# Substitutions at the interface between a minibinder and a DinB family protein

The target is a DinB family protein from Bacillales, possibly one domain of it: MTLGELALHVAGWNDVFVSMVKTEELTPPDFPEYKTMGDVRETVKAFTEKTKAAYELLTDAELEDENNSLHPKLQGPKKRYLTAMYDHEIHHKGQLFVYARMAGVKEVPFFR

The starting minibinder, our first current lead, is: SSSLKEYIDLFKELKKKGKGDFGSYILLILNAFLLQYEMRVERGIGIELDEEEKKIFEELYDIVEKIINQ

The structures and the outcomes here are all computed, and no experiment has yet tested any of them.

1. The first variant carries Leu28Ile and Ala32Phe, both on the binder's second helix. Leu28 packs against target Val40 and Arg41. Ala32 sits against target Val10 and Ala11, and its backbone hydrogen-bonds to Asn14. The variant is a far poorer predicted binder, so the starting design remains the current lead. The model finds no dependable placement for it, so no new contacts can be read. A likely problem is size, since phenylalanine is much bulkier than the alanine it replaces.

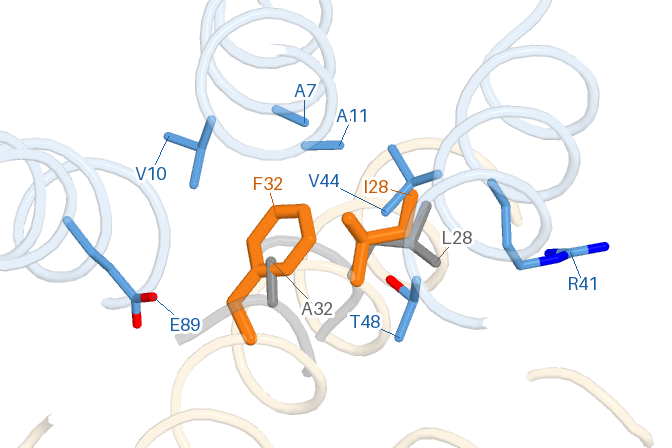
Binder substitutions Ala32Phe and Leu28Ile near target Val10, Ala11 and Arg41, with the old side chains gray, the new ones orange and the target's residues blue. Only one of the repeated predictions is pictured each time, with dashes for its possible hydrogen bonds; the text counts only contacts that most of the models share.

2. Next come Leu10Arg, Arg43Lys and Tyr61Ile. Leu10, on helix 1, packs on target Leu96 and Phe97. Arg43 forms a salt bridge with Asp60, hydrogen-bonds to Tyr55 and the backbone of Leu58, and packs on Leu63. Tyr61 only grazes Lys52. Predicted binding is far weaker, and the lead stays put. The binder shifts, and Arg10 and Ile61 find no lasting contact. Lys43 keeps the salt bridge but loses both hydrogen bonds. The charge at position 10 probably suits greasy Leu96 and Phe97 badly.

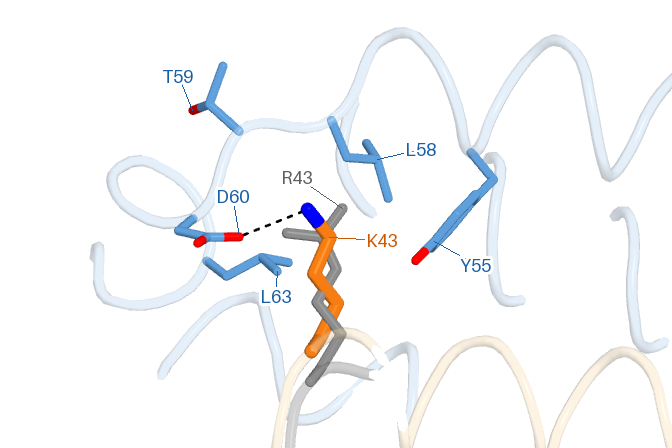
Binder substitution Arg43Lys, with target Tyr55, Leu58, Asp60 and Leu63.

3. This variant combines Glu13Ser, Asp21Phe and Gln36Leu. Glu13 packs on target Val105, Asp21 on Met37, and Gln36 on Met85 and Glu89. The modelled interface deteriorates badly, and the variant is dropped. Ser13 and Leu36 keep their predecessors' neighbours, while Phe21 loses Met37. Elsewhere, binder Met39 no longer packs on target Met85. These modest losses do not fully explain so large a drop.

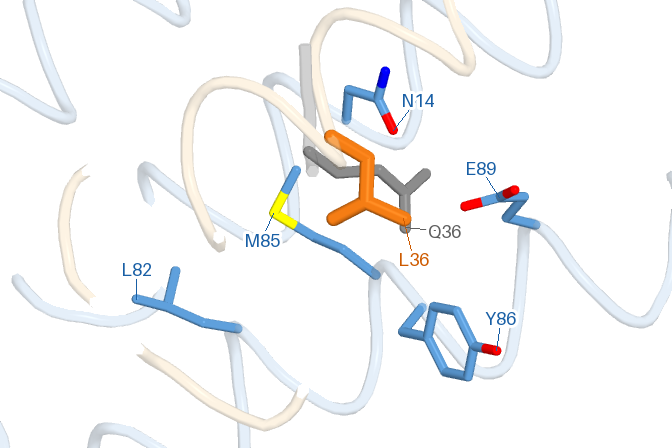
Binder substitution Gln36Leu, with target Asn14, Met85 and Glu89 among the residues drawn.

4. Here Asn31Tyr joins Arg43Lys. Asn31 merely brushes target Thr48, while Arg43 has the salt bridge, hydrogen bonds and packing already described. The variant ranks lower, though not drastically so, and the starting design is kept. Tyr31 now packs on Thr48. Lys43 holds its salt bridge with Asp60 and adds packing on Leu82, but again gives up its hydrogen bonds. With gains and losses side by side, the contacts offer no clear reason for the result.

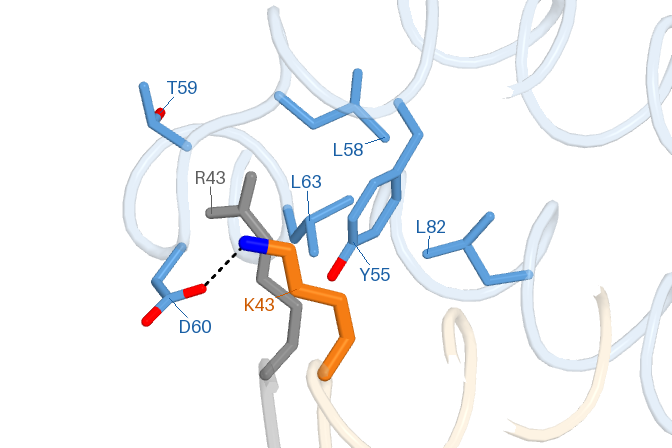
Binder substitution Arg43Lys, with target Tyr55, Asp60, Leu63 and Leu82.

5. The substitutions are Tyr7Asn, Asp21Trp and Tyr25Asn. Tyr7 hydrogen-bonds to target Glu89 and packs on Lys93 and Phe97. Asp21 touches Met37. Tyr25 packs on Leu3, Gly4, Met37 and Val40, and hydrogen-bonds to the backbone of Met37. The outcome is a far poorer predicted binder, and the lead does not change. The model cannot place this binder reliably, so its contacts stay unknown. Two aromatic rings give way to small polar side chains, which probably costs packing.

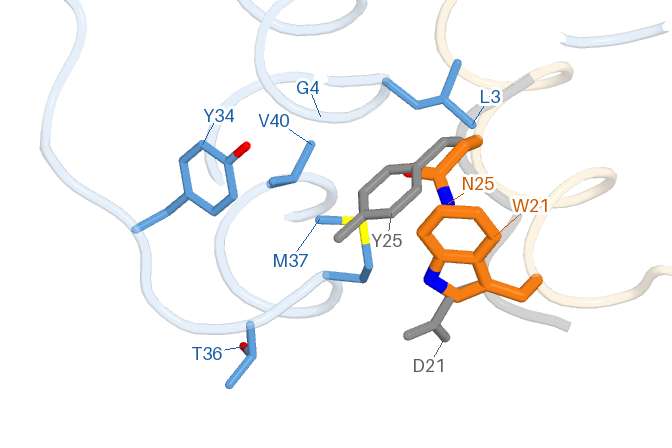
Binder substitutions Tyr25Asn and Asp21Trp, with target Leu3, Gly4, Met37 and Val40.

6. Now Lys17Arg, Leu28Lys and Ile68Val. Lys17 packs on target Gly104 and Val105, Leu28 on Val40 and Arg41, and Ile68 just grazes Arg41. Predicted binding is much weaker, so this variant is not carried forward. Arg17 gains a hydrogen bond to the backbone of Gly104. Lys28 loses Val40 and sits near Arg41, which has the same charge, and Val68 touches nothing steadily. A charged chain is likely a poor replacement for a greasy one beside Val40.

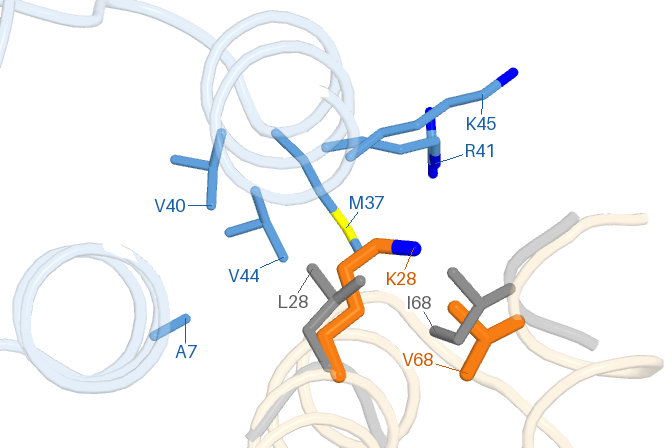
Binder substitutions Leu28Lys and Ile68Val, with target Val40, Arg41 and Val44.

7. Four substitutions arrive together: Glu6Ser, Leu28Phe, Ile29Leu and Phe33Tyr. Glu6 pairs with target Lys93 and packs on Phe97. Leu28 lies on Val40 and Arg41, and Ile29 on Leu6, Ala7 and Leu96. Phe33 packs on Val10, Glu89, His92, Lys93 and Leu96. The variant ranks far lower, and we stay with the starting design. Phe28 and Leu29 actually widen their packing, and Ser6 keeps a hydrogen bond to Lys93 in place of the salt bridge. Tyr33, however, retains only Val10 and Glu89. Its added polar group may suit the greasy surroundings less well.

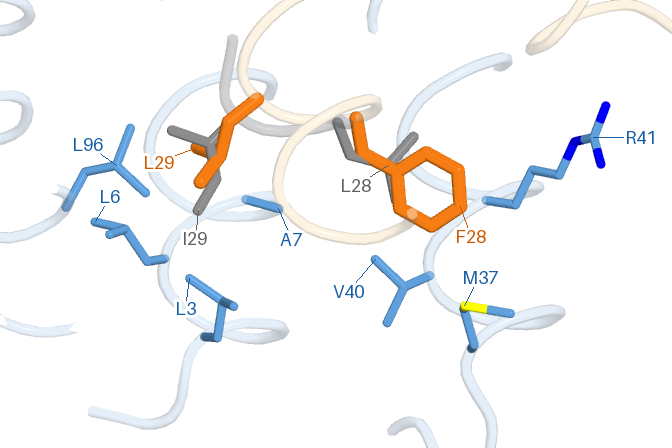
Binder substitutions Leu28Phe and Ile29Leu, with target Leu6, Ala7, Val40, Arg41 and Leu96.

8. Leu28Asp is paired with Gln36Ile. Leu28 again starts on target Val40 and Arg41, and Gln36 on Met85 and Glu89. The modelled interface is far worse, and the variant is set aside. Asp28 does form a salt bridge with Arg41, but it loses Val40. Ile36 packs on Asn14 and Met85, without Glu89. Binder Ala32 also loses its packing on Val10 and Ala11. One new salt bridge probably does not repay the lost greasy contact.

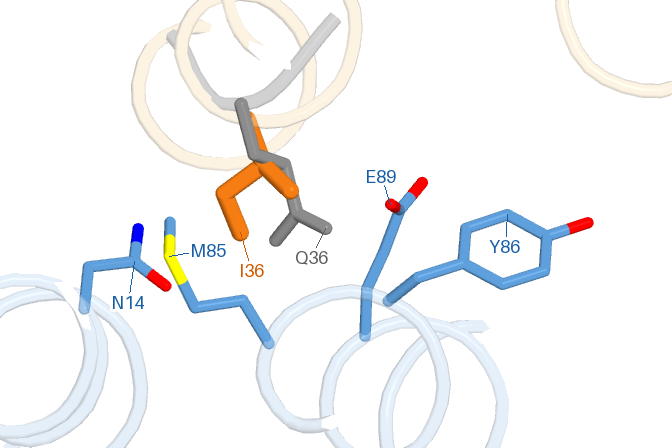
Binder substitution Gln36Ile, with target Asn14, Met85, Tyr86 and Glu89.

9. This variant has Leu14Tyr, Tyr25Arg and Ala32Gly. Leu14 skims target Val105. Tyr25 covers Leu3, Gly4, Met37 and Val40, with a hydrogen bond to Met37's backbone, and Ala32 packs on Val10 and Ala11. Predicted binding falls sharply, and the lead survives. Tyr14 still only skims Val105. Arg25 keeps Leu3 and Met37 but loses the rest, and Gly32 keeps only its backbone hydrogen bond to Asn14. Losing an aromatic ring at position 25 is a plausible part of the cost.

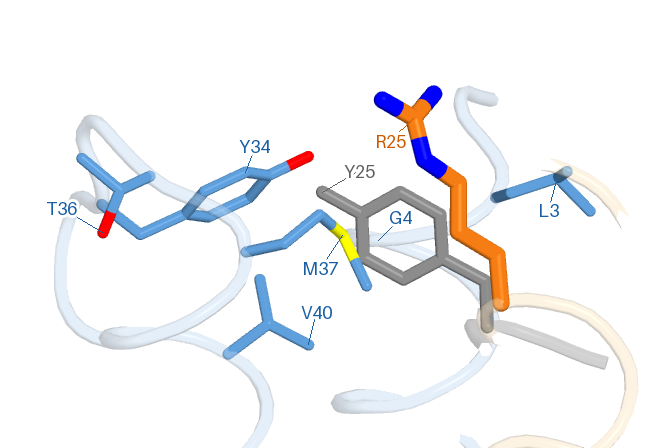
Binder substitution Tyr25Arg, with target Leu3, Gly4, Met37 and Val40.

10. Ser1Thr, Asn31Tyr and Arg43Lys are made together. Ser1 touches nothing on the target, Asn31 brushes Thr48, and Arg43 has its salt bridge to Asp60 and its hydrogen bonds. This one is a better predicted binder and becomes the current lead. Thr1 remains free of the target, Tyr31 packs on Thr48, and Lys43 keeps Asp60 while reaching Leu82. Gln36 gains a hydrogen bond to Glu89. Variant 4 had the same last two substitutions and ranked lower, yet Thr1 makes no contact that would explain the difference.

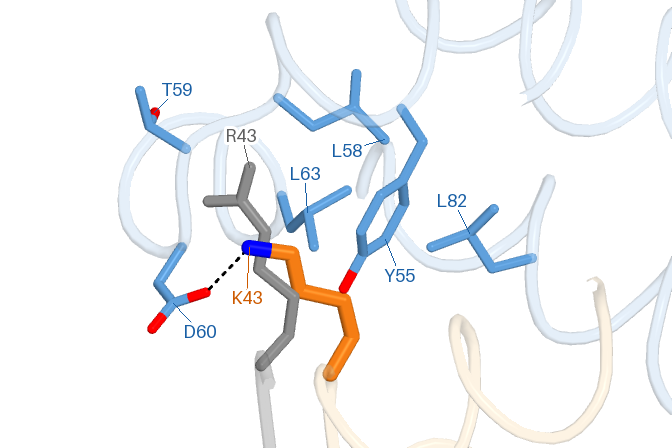
Binder substitution Arg43Lys, with target Tyr55, Asp60, Leu63 and Leu82.

11. On this new lead we try Phe11Tyr, Tyr31Thr and Arg40Ile. Phe11 grazes target Arg41, Tyr31 packs on Thr48, and Arg40 packs on Tyr86 and Glu89 while forming a salt bridge with Glu89. The result is a far poorer predicted binder, so the lead is unchanged. The binder shifts. Tyr11 and Thr31 lose steady contact, and Ile40 keeps only Tyr86. Threonine is smaller than tyrosine, which may be why Thr48 is lost.

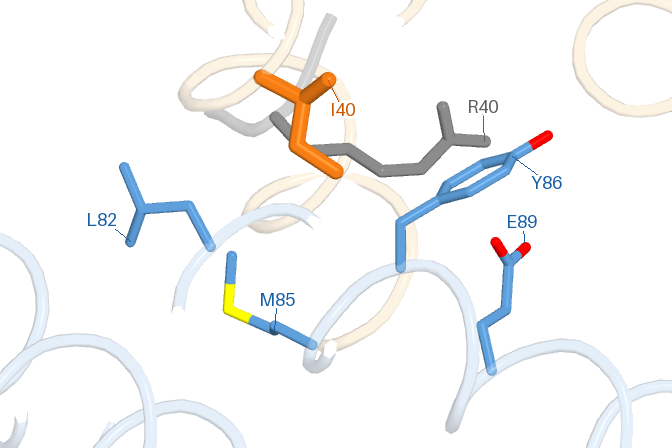
Binder substitution Arg40Ile, with target Met85, Tyr86 and Glu89.

12. The set is Tyr31Glu, Gln36Ile and Met39Lys. Tyr31 packs on target Thr48. Gln36 packs on Asn14, Met85 and Glu89, and hydrogen-bonds to Glu89. Met39 packs on Thr51, Lys52 and Tyr55. The variant ranks far lower and is discarded. Its placement is too uncertain to describe new contacts. Lys39 would bring a positive charge towards target Lys52, a plausible source of trouble.

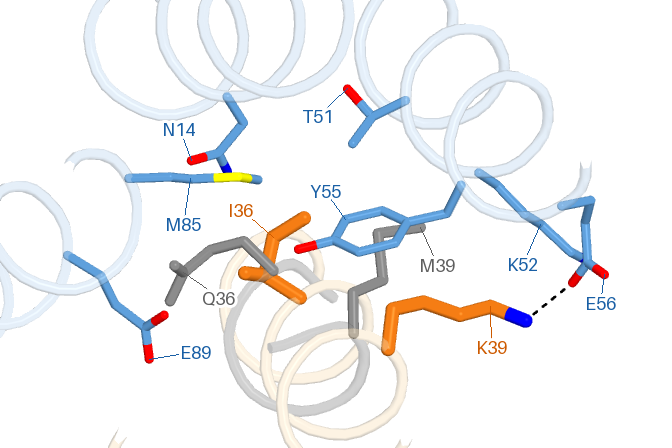
Binder substitutions Gln36Ile and Met39Lys, with target Asn14, Lys52, Tyr55, Met85 and Glu89.

13. Met39Lys returns, now with Glu42Lys. Met39 has the contacts just listed, and Glu42 hydrogen-bonds to target Tyr55. The modelled interface deteriorates greatly, and the lead holds. The binder shifts again. Lys39 gains a salt bridge with Glu56 but loses Thr51, while Lys42 barely reaches Glu56. Lys39 still lies against Lys52, so repulsion between like charges may offset the new salt bridge.

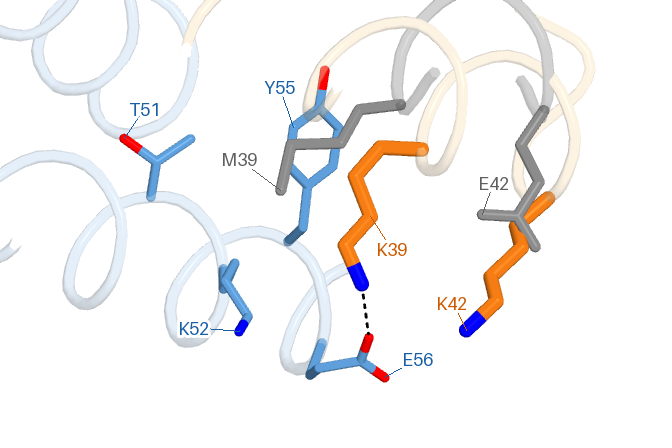
Binder substitutions Met39Lys and Glu42Lys, with target Thr51, Lys52, Tyr55 and Glu56.

14. Gln36His is combined with Glu52Tyr. Gln36 packs on target Asn14, Met85 and Glu89 and hydrogen-bonds to Glu89. Glu52, on helix 3, only skims Glu107. Predicted binding is far weaker, and the variant goes no further. His36 swaps Glu89 for a hydrogen bond to Tyr55, while Tyr52 packs on Glu107 and Pro109 and hydrogen-bonds to Glu107's backbone. Binder Glu42 loses its hydrogen bond to Tyr55. The contacts do not account for so large a fall.

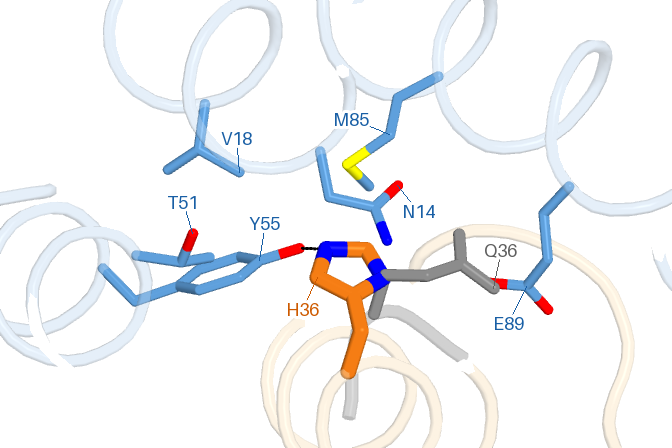
Binder substitution Gln36His, with target Asn14, Tyr55, Met85 and Glu89.

15. Tyr25Arg is tried again, with Glu42Asn and Glu53Lys. Tyr25 packs on target Leu3, Gly4, Met37 and Val40. Glu42 hydrogen-bonds to Tyr55, and Glu53 forms a salt bridge with Lys93 and packs on Phe97. This is a far poorer predicted binder, and the lead is retained. Arg25 keeps just Leu3 and Met37, Asn42 barely meets Tyr55, and Lys53 has no steady contact. Reversing the charge at position 53 likely removes its attraction to Lys93.

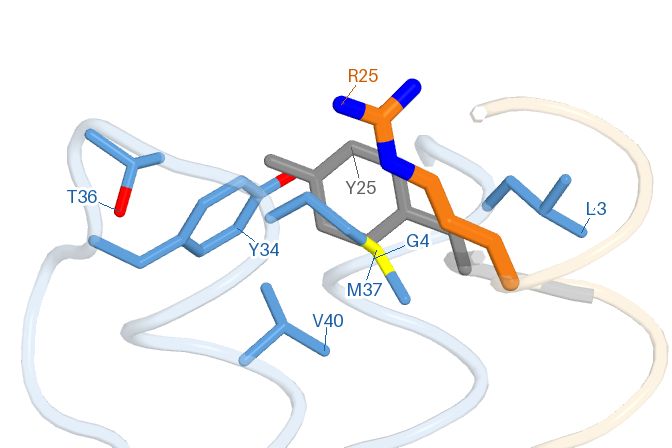
Binder substitution Tyr25Arg, with target Leu3, Gly4, Met37 and Val40.

16. Four substitutions follow: Ile8Leu, Gly18Asn, Arg40Trp and Lys54Glu. Only Arg40 touches the target, packing on Tyr86 and Glu89 with a salt bridge to Glu89. The variant is a far better predicted binder and takes over as the current lead. None of the four new side chains makes steady contact, Trp40 included. Instead the binder shifts, and its Ser3 and Glu6 now engage Lys93. The contacts do not show which substitution matters, or why the gain is so large.

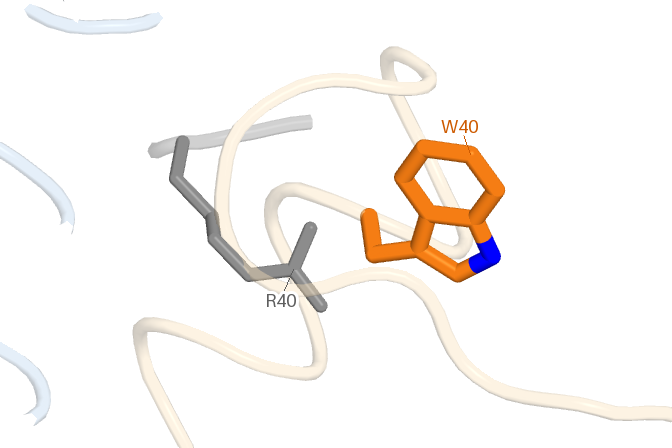
Binder substitution Arg40Trp, with the old binder laid onto the new pose and no target residue close enough to be drawn.

17. On that lead, Phe22Ala meets Gln36Ile. Phe22 packs on target Leu3, Tyr99 and Ala103. Gln36 packs on Met85 and Tyr86 and hydrogen-bonds to Glu89. The variant ranks higher and becomes the new lead. Ala22 only grazes Leu3 and Ala103. Ile36 keeps Met85 and Tyr86 but gives up the hydrogen bond. A greasy side chain may suit those two neighbours, though Ile36 appeared in two far poorer variants, so its benefit may depend on the rest of the design.

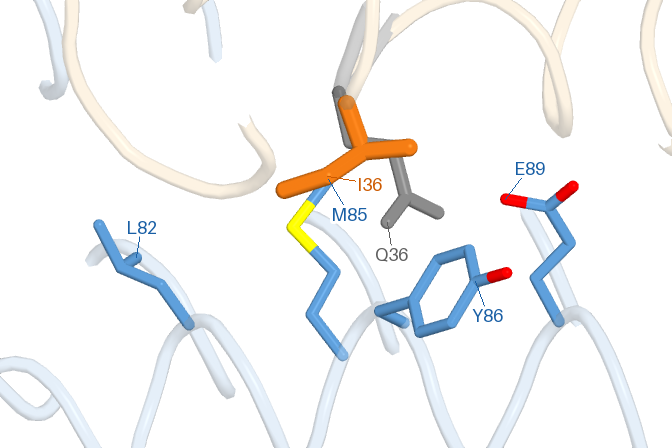
Binder substitution Gln36Ile, with target Met85, Tyr86 and Glu89.

The overall best is this last variant, predicted to bind far more strongly than the starting design: TSSLKEYLDLFKELKKKNKGDAGSYILLILYAFLLIYEMWVEKGIGIELDEEEEKIFEELYDIVEKIINQ

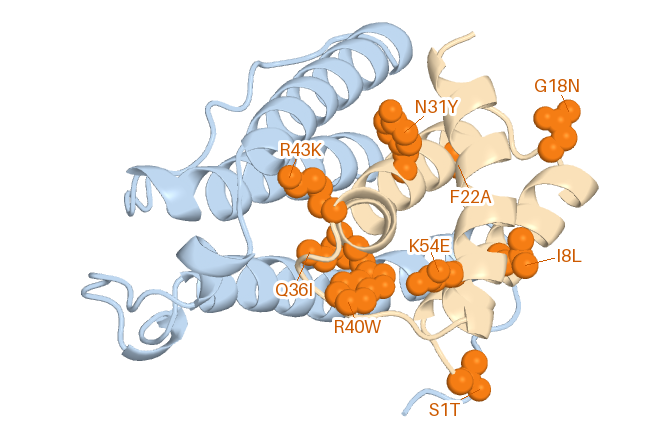
The whole final complex, with the target pale blue, the binder pale orange and the side chains that differ from the start shown as orange spheres.

What does this target want from a binder? The predictions favor a greasy second helix. Leu28, Ile29, Ala32 and Phe33 line it, facing target residues such as Val40, Leu6, Val10 and Leu96. Position 32 seems to want something small but not absent, since phenylalanine and glycine both appear in far poorer variants. At position 28, isoleucine, phenylalanine, lysine and aspartate all do, so leucine is the safest choice.

Tyr25 looks worth keeping for its broad packing and its hydrogen bond to Met37's backbone. Met39 suits the stretch around Tyr55 and Met85, and lysine there fares badly twice. On helix 1, the predictions favor Leu10 against Leu96 and Phe97, Tyr7 beside Glu89, and an acidic Glu6 facing Lys93. Acidic Glu38 and Glu65 likewise pair with Lys52.

Some positions are more forgiving. Lysine is tolerated at 43, and position 40 can give up its salt bridge in the right company. Position 36 accepts isoleucine in the final design, but not in every setting.

The things to avoid are charges in the greasy stretch and positive charges beside Lys52 or Lys93. Nearly all of these substitutions came in groups, so each lesson is a lead to follow and none is proven.